Scientist: The target is the LpdD-like chaperone-like domain-containing protein from the Terrabacteria group: MKHLSYEAGEGIYRVEADVLVLGRDISAAICGGDTPHIGAVALASPRMSLADKEKTSASASVICVTGHKEDELARAAALKLAARFSCQTTVVAGIHIDDATEDDIRVLWKNYEAVMAKILEDLGAHL

The starting nanobody, numbered sequentially along its chain, is: QVQLQESGGGLVQPGGSLRLSCAASGTTSSLYFMGWYRQAPGKERELVASITESDDTNYAESVEGRFTISRDNVKNTLYLQMNSLKPEDTAMYYCRDFFRDSWGQGTQVTVSS

Backbone model:
């Protein structure tokens, strides 16, 4: 299976994603902050959009580790990839800085968005 | 830390509309990743819609095409426009700031003939 890596930022603000291509499907691990961990996992499946029948959307299920808050990050990433590439997608997310300040949150978010943009731009060429 | 306060809930007939608001205070920075949840009696809390700072949105399948999430960065306020309401939309609605893991107190929406 193909393995792709993406990253943005440095130090405790580094966000990285490892993506496995499983036939036509995607499994991604997205992590950042102090210590790699599993905060949440999402599984998304593509479907026809109910708002616009000419567009692909997705539906997802999420499991969040007790005490963690990456559930919606994992869900949003899985939904976006599943809809964009019309495939089954899993996302494991673990992004955390202890006692994060408002500036820490801003920088982590910017780096997360940069990683997602790189995936969305590049991954289609490998499917 | 950020405090979130919902408003706009109430009693509405099927097919009606409501607009929920979630006002954020205690921060001067952007609301980067926000969402609306709902919880009906005897059910688990479920995500209804989410929105990022760049206006990427996601919707639960059950509300797609009927609900619209939006935000006003000047007012630091998150909105949920709910159209074509159904009895199954009856629930307590909560807003959440995902990165700060902050929740509002909830606002009740009741759809009943």
């Amino acid at each position: 299976m193909k393995h792709l890596s993406y990253e943005a930022g440095e130090g405790i603000y580094r966000v990285e994603a490892d993506v496995l291509v499983l036939g036509r499907d995607i499994s991604a691990a997205i992590c950042g902050g102090d210590t790699p961990h599993i905060g949440a996992v999402a599984l998304a499946s593509p479907r026809m959009s109910l708002a616009d029948k000419e567009k692909t959307s997705a539906s997802a299920s999420v499991i969040c580790v007790t005490g963690h808050k990456e559930d919606e990050l994992a869900r949003a990433a899985a939904l976006k990839l599943a809809a964009r590439f019309s495939c089954q997608t899993t996302v494991v997310a673990g992004i955390h800085i202890d006692d994060a300040t408002e500036d820490d949150i801003r920088v982590l978010w910017k780096n997360y968005e940069a990683v997602m943009a790189k995936i969305l731009e590049d991954l289609g060429a490998h499917l | 830390q950020v405090q979130l306060q919902e408003s706009g809930g109430g009693l509405v007939q099927p097919g009606g509309s409501l607009r929920l608001s979630c006002a954020a205070s205690g921060t001067t920075s952007s609301l980067y990743f926000m969402g609306w949840y709902r919880q009906a009696p005897g059910k688990e809390r479920e995500l209804v819609a989410s929105i990022t700072e760049s206006d990427d949105t996601n919707y639960a399948e059950s509300v797609e095409g009927r609900f619209t999430i939006s935000r006003d960065n000047v007012k630091n306020t998150l909105y949920l426009q709910m159209n074509s309401l159904k009895p199954e939309d009856t629930a307590m609605y909560y807003c959440r700031d995902f990165f700060r893991d902050s929740w509002g107190q909830g606002t009740q929406v009741t759809v009943s003939s």

All structures and binding effects here are predictions, not measurements.

In the first trial, should Phe33→Tyr in the binder's CDR1 bind worse than the starting design?

Colleague: Yes, it is predicted to bind worse, so Phe33 stays. Phenylalanine rests against the target's Glu72, Leu73, Ala76 and Trp109. Tyrosine adds a hydrogen bond to the Glu72 backbone but loses Leu73, suggesting that the bond does not repay the disturbed hydrophobic fit.

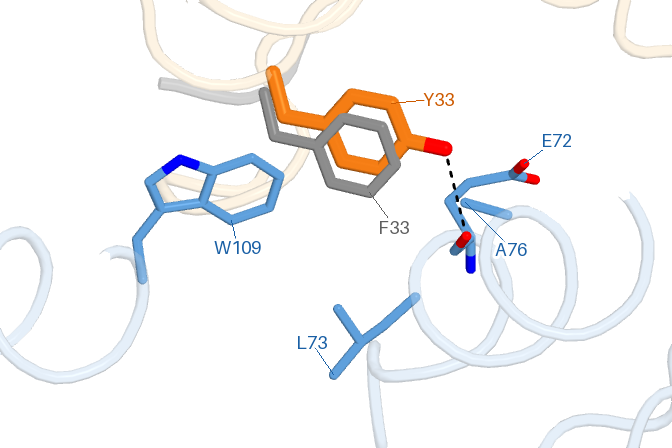
Phe33→Tyr beside the target's Glu72, Leu73, Ala76 and Trp109, with the old side chain gray, the new one orange and target residues blue. In every panel, a dashed line is a polar contact in that particular model; a bond that most other predictions lack is treated as absent in the text.

Scientist: Would Tyr32→Arg, next door, be preferred over the running best?

Colleague: No, the running best is predicted to bind far better. Tyr32 lies against Ile105, Arg106 and Trp109 on a target helix, whereas the arginine variant cannot be placed reliably. It may suffer from losing the ring and bringing positive charge near Arg106.

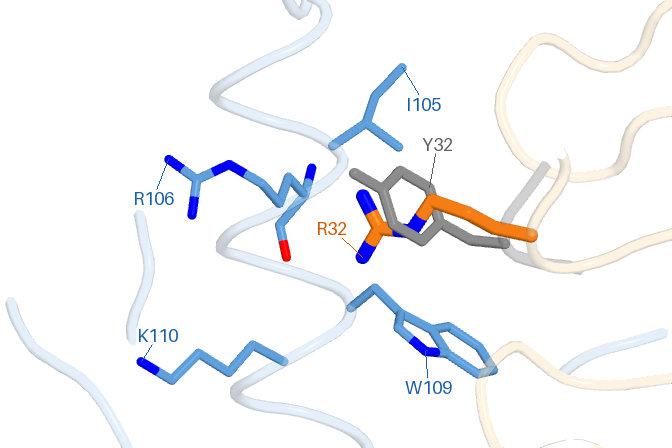
Tyr32→Arg overlaid on the earlier pose, with the target's Ile105, Arg106, Trp109 and Lys110.

Scientist: Is binding impaired by Phe99→Tyr in CDR3?

Colleague: Yes, severely, in the prediction. Phe99 contacts the target's Ile105 and Trp109, and its backbone hydrogen-bonds to Lys69. Tyrosine leaves the binding mode uncertain; perhaps this hydrophobic spot cannot accommodate a longer, more polar side chain.

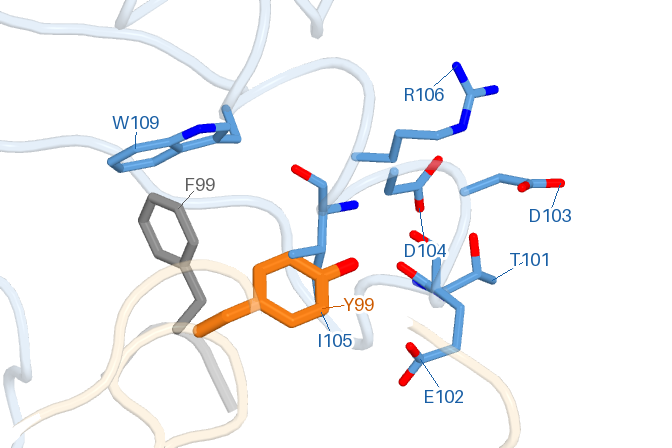
Phe99→Tyr overlaid on the earlier pose, near the target's Glu102, Ile105, Arg106 and Trp109.

Scientist: How does Asn58→Ala in CDR2 change binding?

Colleague: It leaves predicted binding about as it is, and is not adopted. Asn58 leans on the target's Leu79, which alanine only grazes. Elsewhere, the binder's Glu64 gains a hydrogen bond to target Ser57, while its Glu61 loses a salt bridge to target Arg47. The asparagine seems dispensable, although these changes could offset one another.

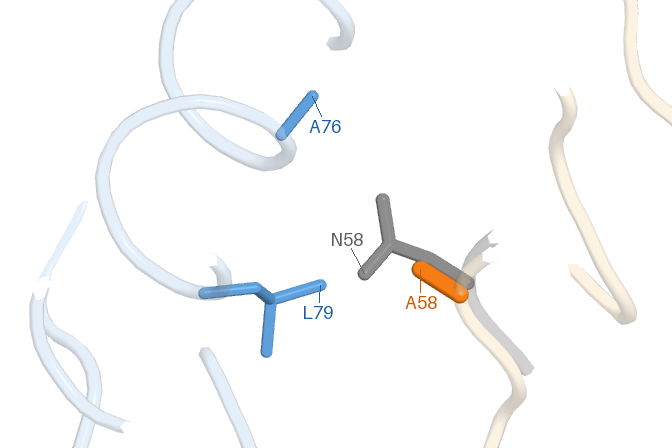
Asn58→Ala with the target's Ala76 and Leu79.

Scientist: What's the likely effect of Ser54→His, also in CDR2?

Colleague: A large predicted loss. Ser54 hydrogen-bonds to the target's Glu113, and histidine yields no dependable model of the complex. Its ring may be too bulky for a place that serine fits.

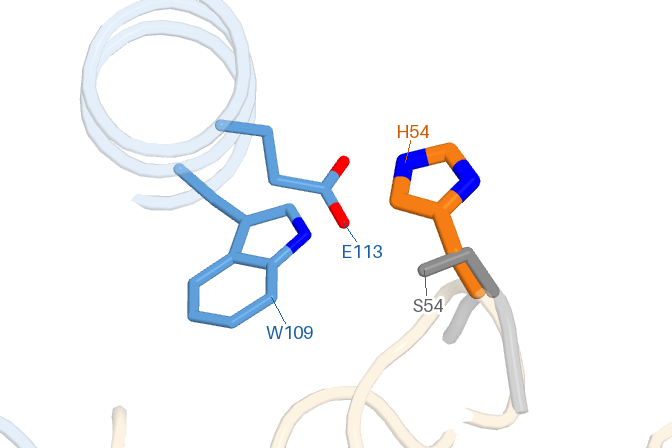
Ser54→His overlaid on the earlier pose, with the target's Trp109 and Glu113.

Scientist: Should Tyr59→Asp, at the end of CDR2, bind worse than the running best?

Colleague: No, it is expected to bind about the same, and Tyr59 remains. Either residue only brushes the target's Arg47, which may be why such different chemistry is tolerated. The binder's Glu64 gains a hydrogen bond to the backbone of target Leu50, without evident benefit.

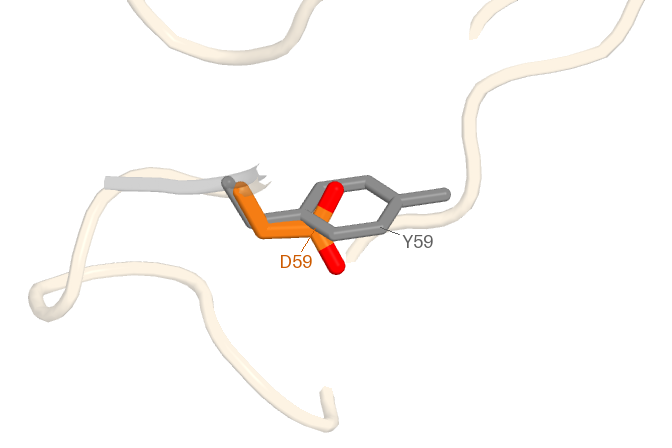
Tyr59→Asp, with no target residue close enough to be drawn.

Scientist: Would Phe98→Lys in CDR3 be preferred for engaging the target?

Colleague: No, the predictions strongly favor the running best. Phe98 packs against the target's Glu72. Lysine might seem a natural partner for that acid, but the variant finds no convincing placement. The broad ring probably supplies packing or loop support that a flexible, charged chain cannot.

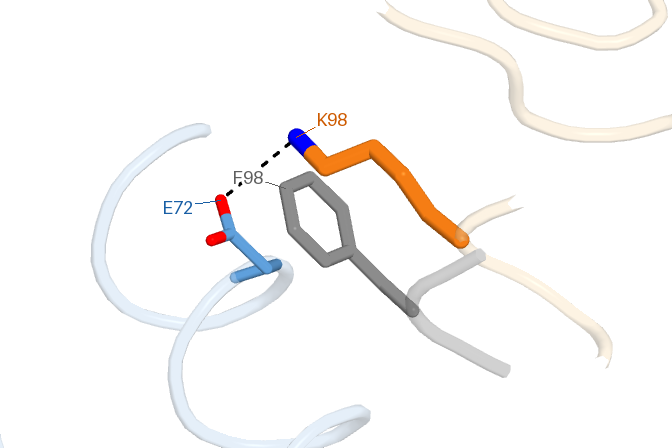
Phe98→Lys with the target's Glu72.

Scientist: Does Asp56→Asn in CDR2 impair binding?

Colleague: Yes, predicted binding falls sharply. Asp56 sits against the target's Lys80 and forms a salt bridge with it. The asparagine variant's pose is unreliable, but since the swap keeps the size and removes the charge, that charge probably matters.

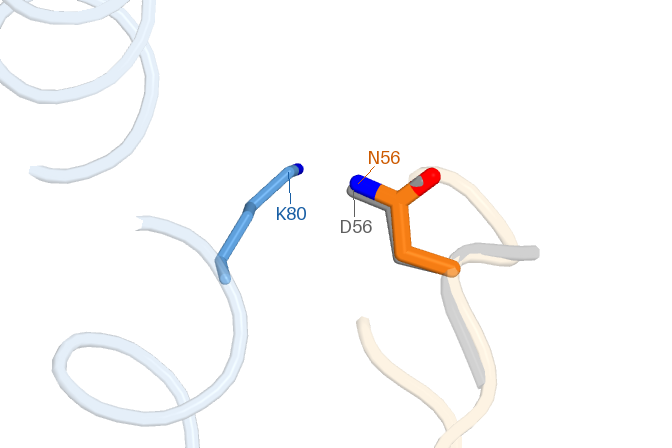
Asp56→Asn overlaid on the earlier pose, with the target's Lys80.

Scientist: What does Glu53→Thr, in the same loop, do to binding?

Colleague: It erodes predicted binding. The binder's Glu53 is close to the target's Glu113, so removing it might have relieved repulsion. Yet threonine leaves the pose in doubt, and these contacts do not explain the loss.

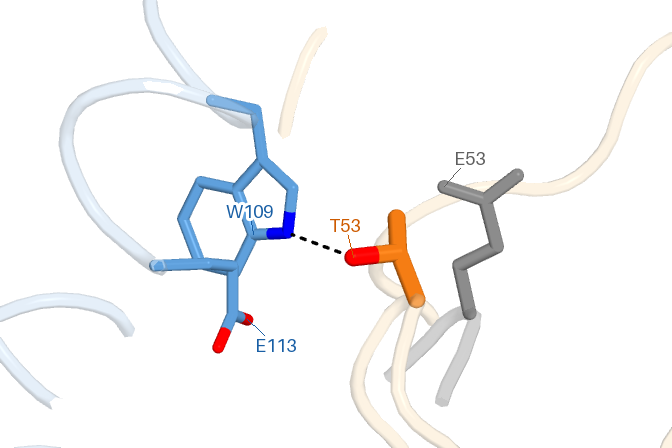
Glu53→Thr with the target's Trp109 and Glu113.

Scientist: What's the likely effect of Asp101→Phe in CDR3?

Colleague: Likely a loss in binding, by the prediction. Both side chains lie against the target's Lys69, while the binder's Glu61 loses its salt bridge to target Arg47. The extra bulk may unsettle the fit elsewhere.

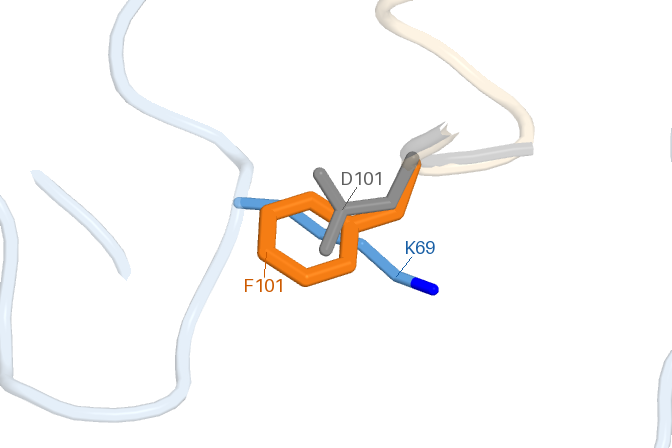
Asp101→Phe with the target's Lys69.

Scientist: Should Phe99→His in CDR3 bind worse than the running best?

Colleague: Yes, far worse in the prediction, so the starting design still leads. No trustworthy pose emerges. As with tyrosine, a polar ring seems a poor match for the target's Ile105 and Trp109, where phenylalanine rests.

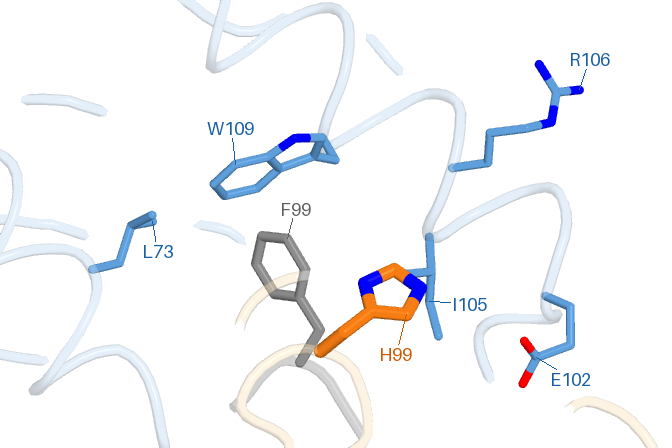
Phe99→His overlaid on the earlier pose, with the target's Leu73, Glu102, Ile105, Arg106 and Trp109.

Scientist: Would Phe99→Leu be preferred over the running best?

Colleague: Yes, it is predicted to bind far better and becomes the running best. Leucine keeps the packing against the target's Ile105 and Trp109. The gain comes despite losing both the backbone hydrogen bond to target Lys69 and the bond from binder Ser54 to target Glu113. A compact, branched hydrophobic side chain apparently fits here better than any of the rings.

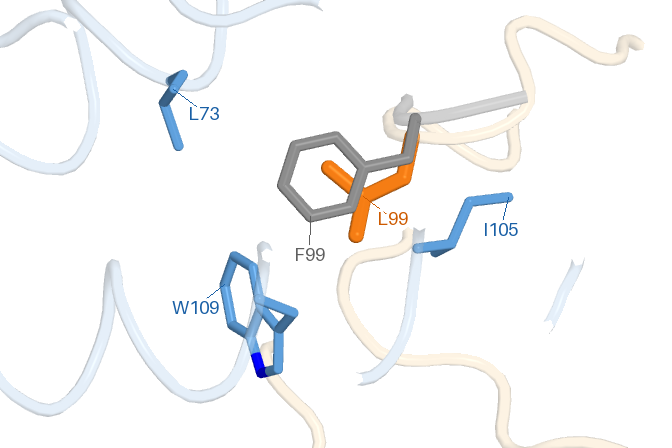
Phe99→Leu with the target's Leu73, Ile105 and Trp109.

Scientist: With Leu99 in place, is binding impaired by Asn58→Asp in CDR2?

Colleague: Yes, heavily, according to the prediction, and the pose becomes uncertain. Asn58 contacts the target's Leu79. Since alanine was tolerated earlier, the likely trouble is placing a charge against that hydrophobic residue, rather than losing the amide.

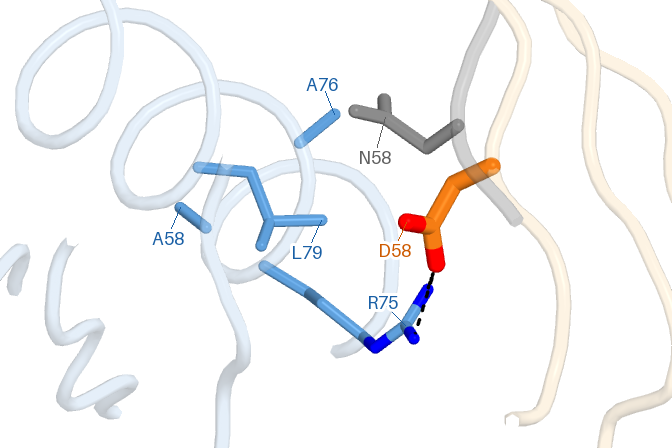
Asn58→Asp with the target's Ala58, Arg75, Ala76 and Leu79.

Scientist: How does Ser30→Ile in CDR1 change binding?

Colleague: It greatly weakens predicted binding, so Ser30 stays. Neither residue touches the target consistently, but the binder shifts and its Thr27 loses a hydrogen bond to target Glu102. The effect looks indirect, perhaps through the shape of the loop.

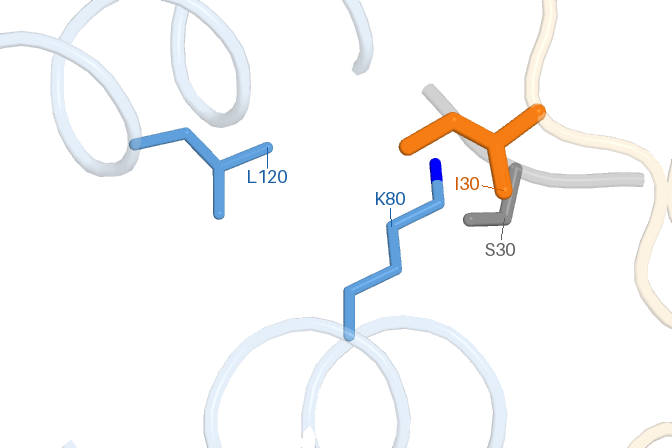
Ser30→Ile with the old binder overlaid on the new pose, showing the target's Lys80 and Leu120.

Scientist: What's the likely effect of Tyr32→Trp in CDR1?

Colleague: A predicted loss, so Tyr32 is retained. Tryptophan still meets the target's Ile105, Arg106 and Trp109. The binder's Arg100 gains packing against target Glu102, but its Thr27 loses the hydrogen bond to that residue. An aromatic ring seems to suit the site, though the larger one may displace its neighbors.

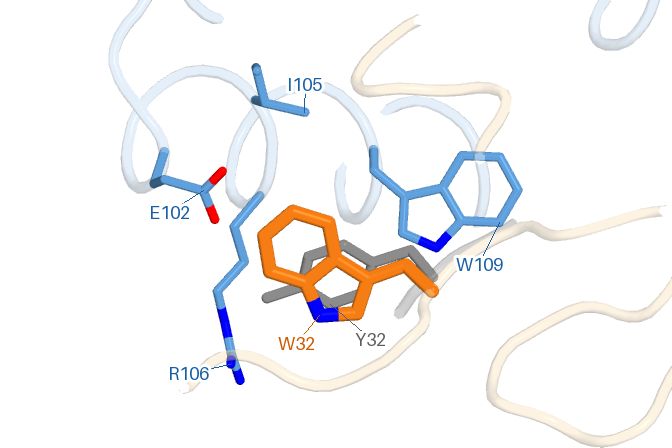
Tyr32→Trp with the target's Glu102, Ile105, Arg106 and Trp109.

Scientist: Should Asp101→Gly in CDR3 bind worse than the running best?

Colleague: No, it is predicted to bind better, and Gly101 joins Leu99 in the running best. Aspartate lies against the target's Lys69 without forming a salt bridge, whereas glycine hardly reaches it. No new contact explains the gain. Given the loss with phenylalanine, less bulk or more backbone freedom may help the loop settle.

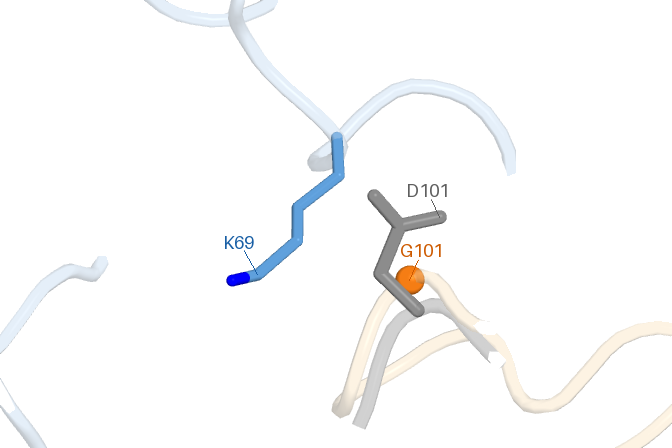
Asp101→Gly with the target's Lys69.

Scientist: With Gly101 present, would Leu99→Phe be preferred?

Colleague: No, the running best is expected to bind far better. Leu99 contacts the target's Ile105 and Trp109; the restored phenylalanine keeps Ile105 but trades Trp109 for Leu108. This supports the idea that leucine fits better, whether binder position 101 holds aspartate or glycine.

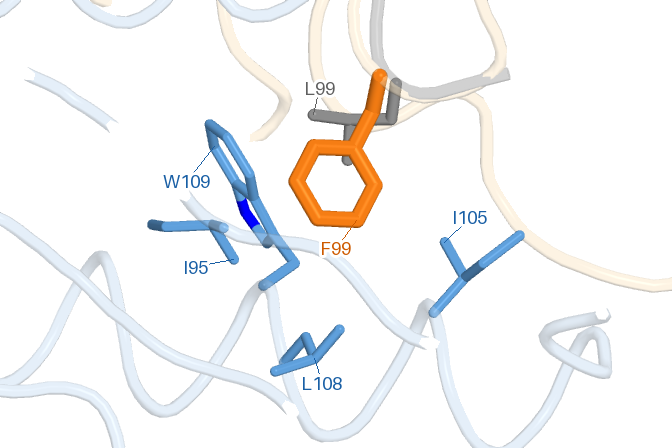
Leu99→Phe with the target's Ile95, Ile105, Leu108 and Trp109.

Scientist: Is binding impaired by Thr28→Ser in CDR1?

Colleague: No, predicted binding is about the same, and Thr28 is kept. Threonine only skims the target's Glu102, and serine makes no lasting contact, so the methyl group appears to contribute little.

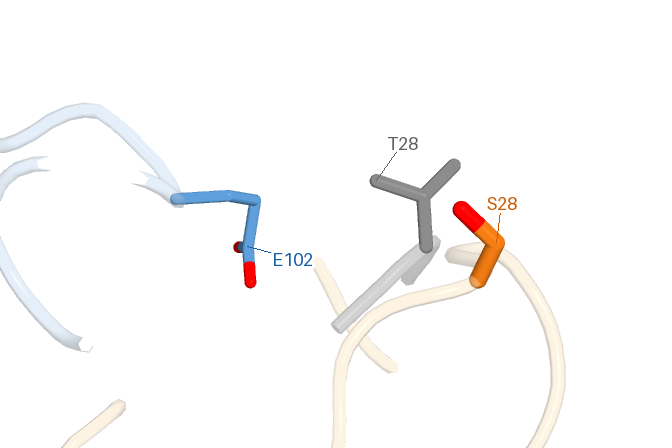
Thr28→Ser with the target's Glu102.

Scientist: Which design is best overall?

Colleague: The one carrying Phe99→Leu and Asp101→Gly, which has a confidently modelled interface and is predicted to bind far better than the start: QVQLQESGGGLVQPGGSLRLSCAASGTTSSLYFMGWYRQAPGKERELVASITESDDTNYAESVEGRFTISRDNVKNTLYLQMNSLKPEDTAMYYCRDFLRGSWGQGTQVTVSS

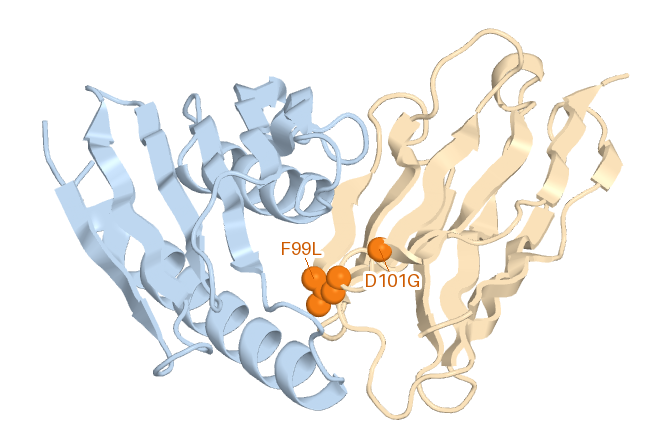
The final complex, with the target pale blue, the binder pale orange and the side chains that differ from the start as orange spheres.

Scientist: What does this target want from a binder?

Colleague: The predictions favor well-fitted hydrophobic packing against its helices. The binder's Leu99 and Tyr32 cover the target's Ile105 and Trp109, Phe33 spans target Glu72, Leu73, Ala76 and Trp109, and Phe98 also rests on Glu72. Leucine is favored at 99, tyrosine at 32, and phenylalanine at 33 and 98.

Around that core, the predictions favor a negative charge at binder position 56, facing target Lys80. The model also pairs the binder's Arg96 with target Asp71, its Arg100 with target Glu102, and its Glu61 and Glu64 with target Arg47. The binder's Thr27 and Ser29 hydrogen-bond to Glu102, and its Tyr37 to Glu72, though no trial swaps those residues or the four charged ones.

Elsewhere on the binder, the predictions favor glycine at 101, serine at 30 and 54, and an uncharged residue at 58. Glu53 is favored too; in the final model it hydrogen-bonds to target Trp109. The predictions argue against rings at 99, added bulk at 30, 32, 54 or 101, positive charge at 32 or 98, and giving up hydrophobic fit for an extra hydrogen bond.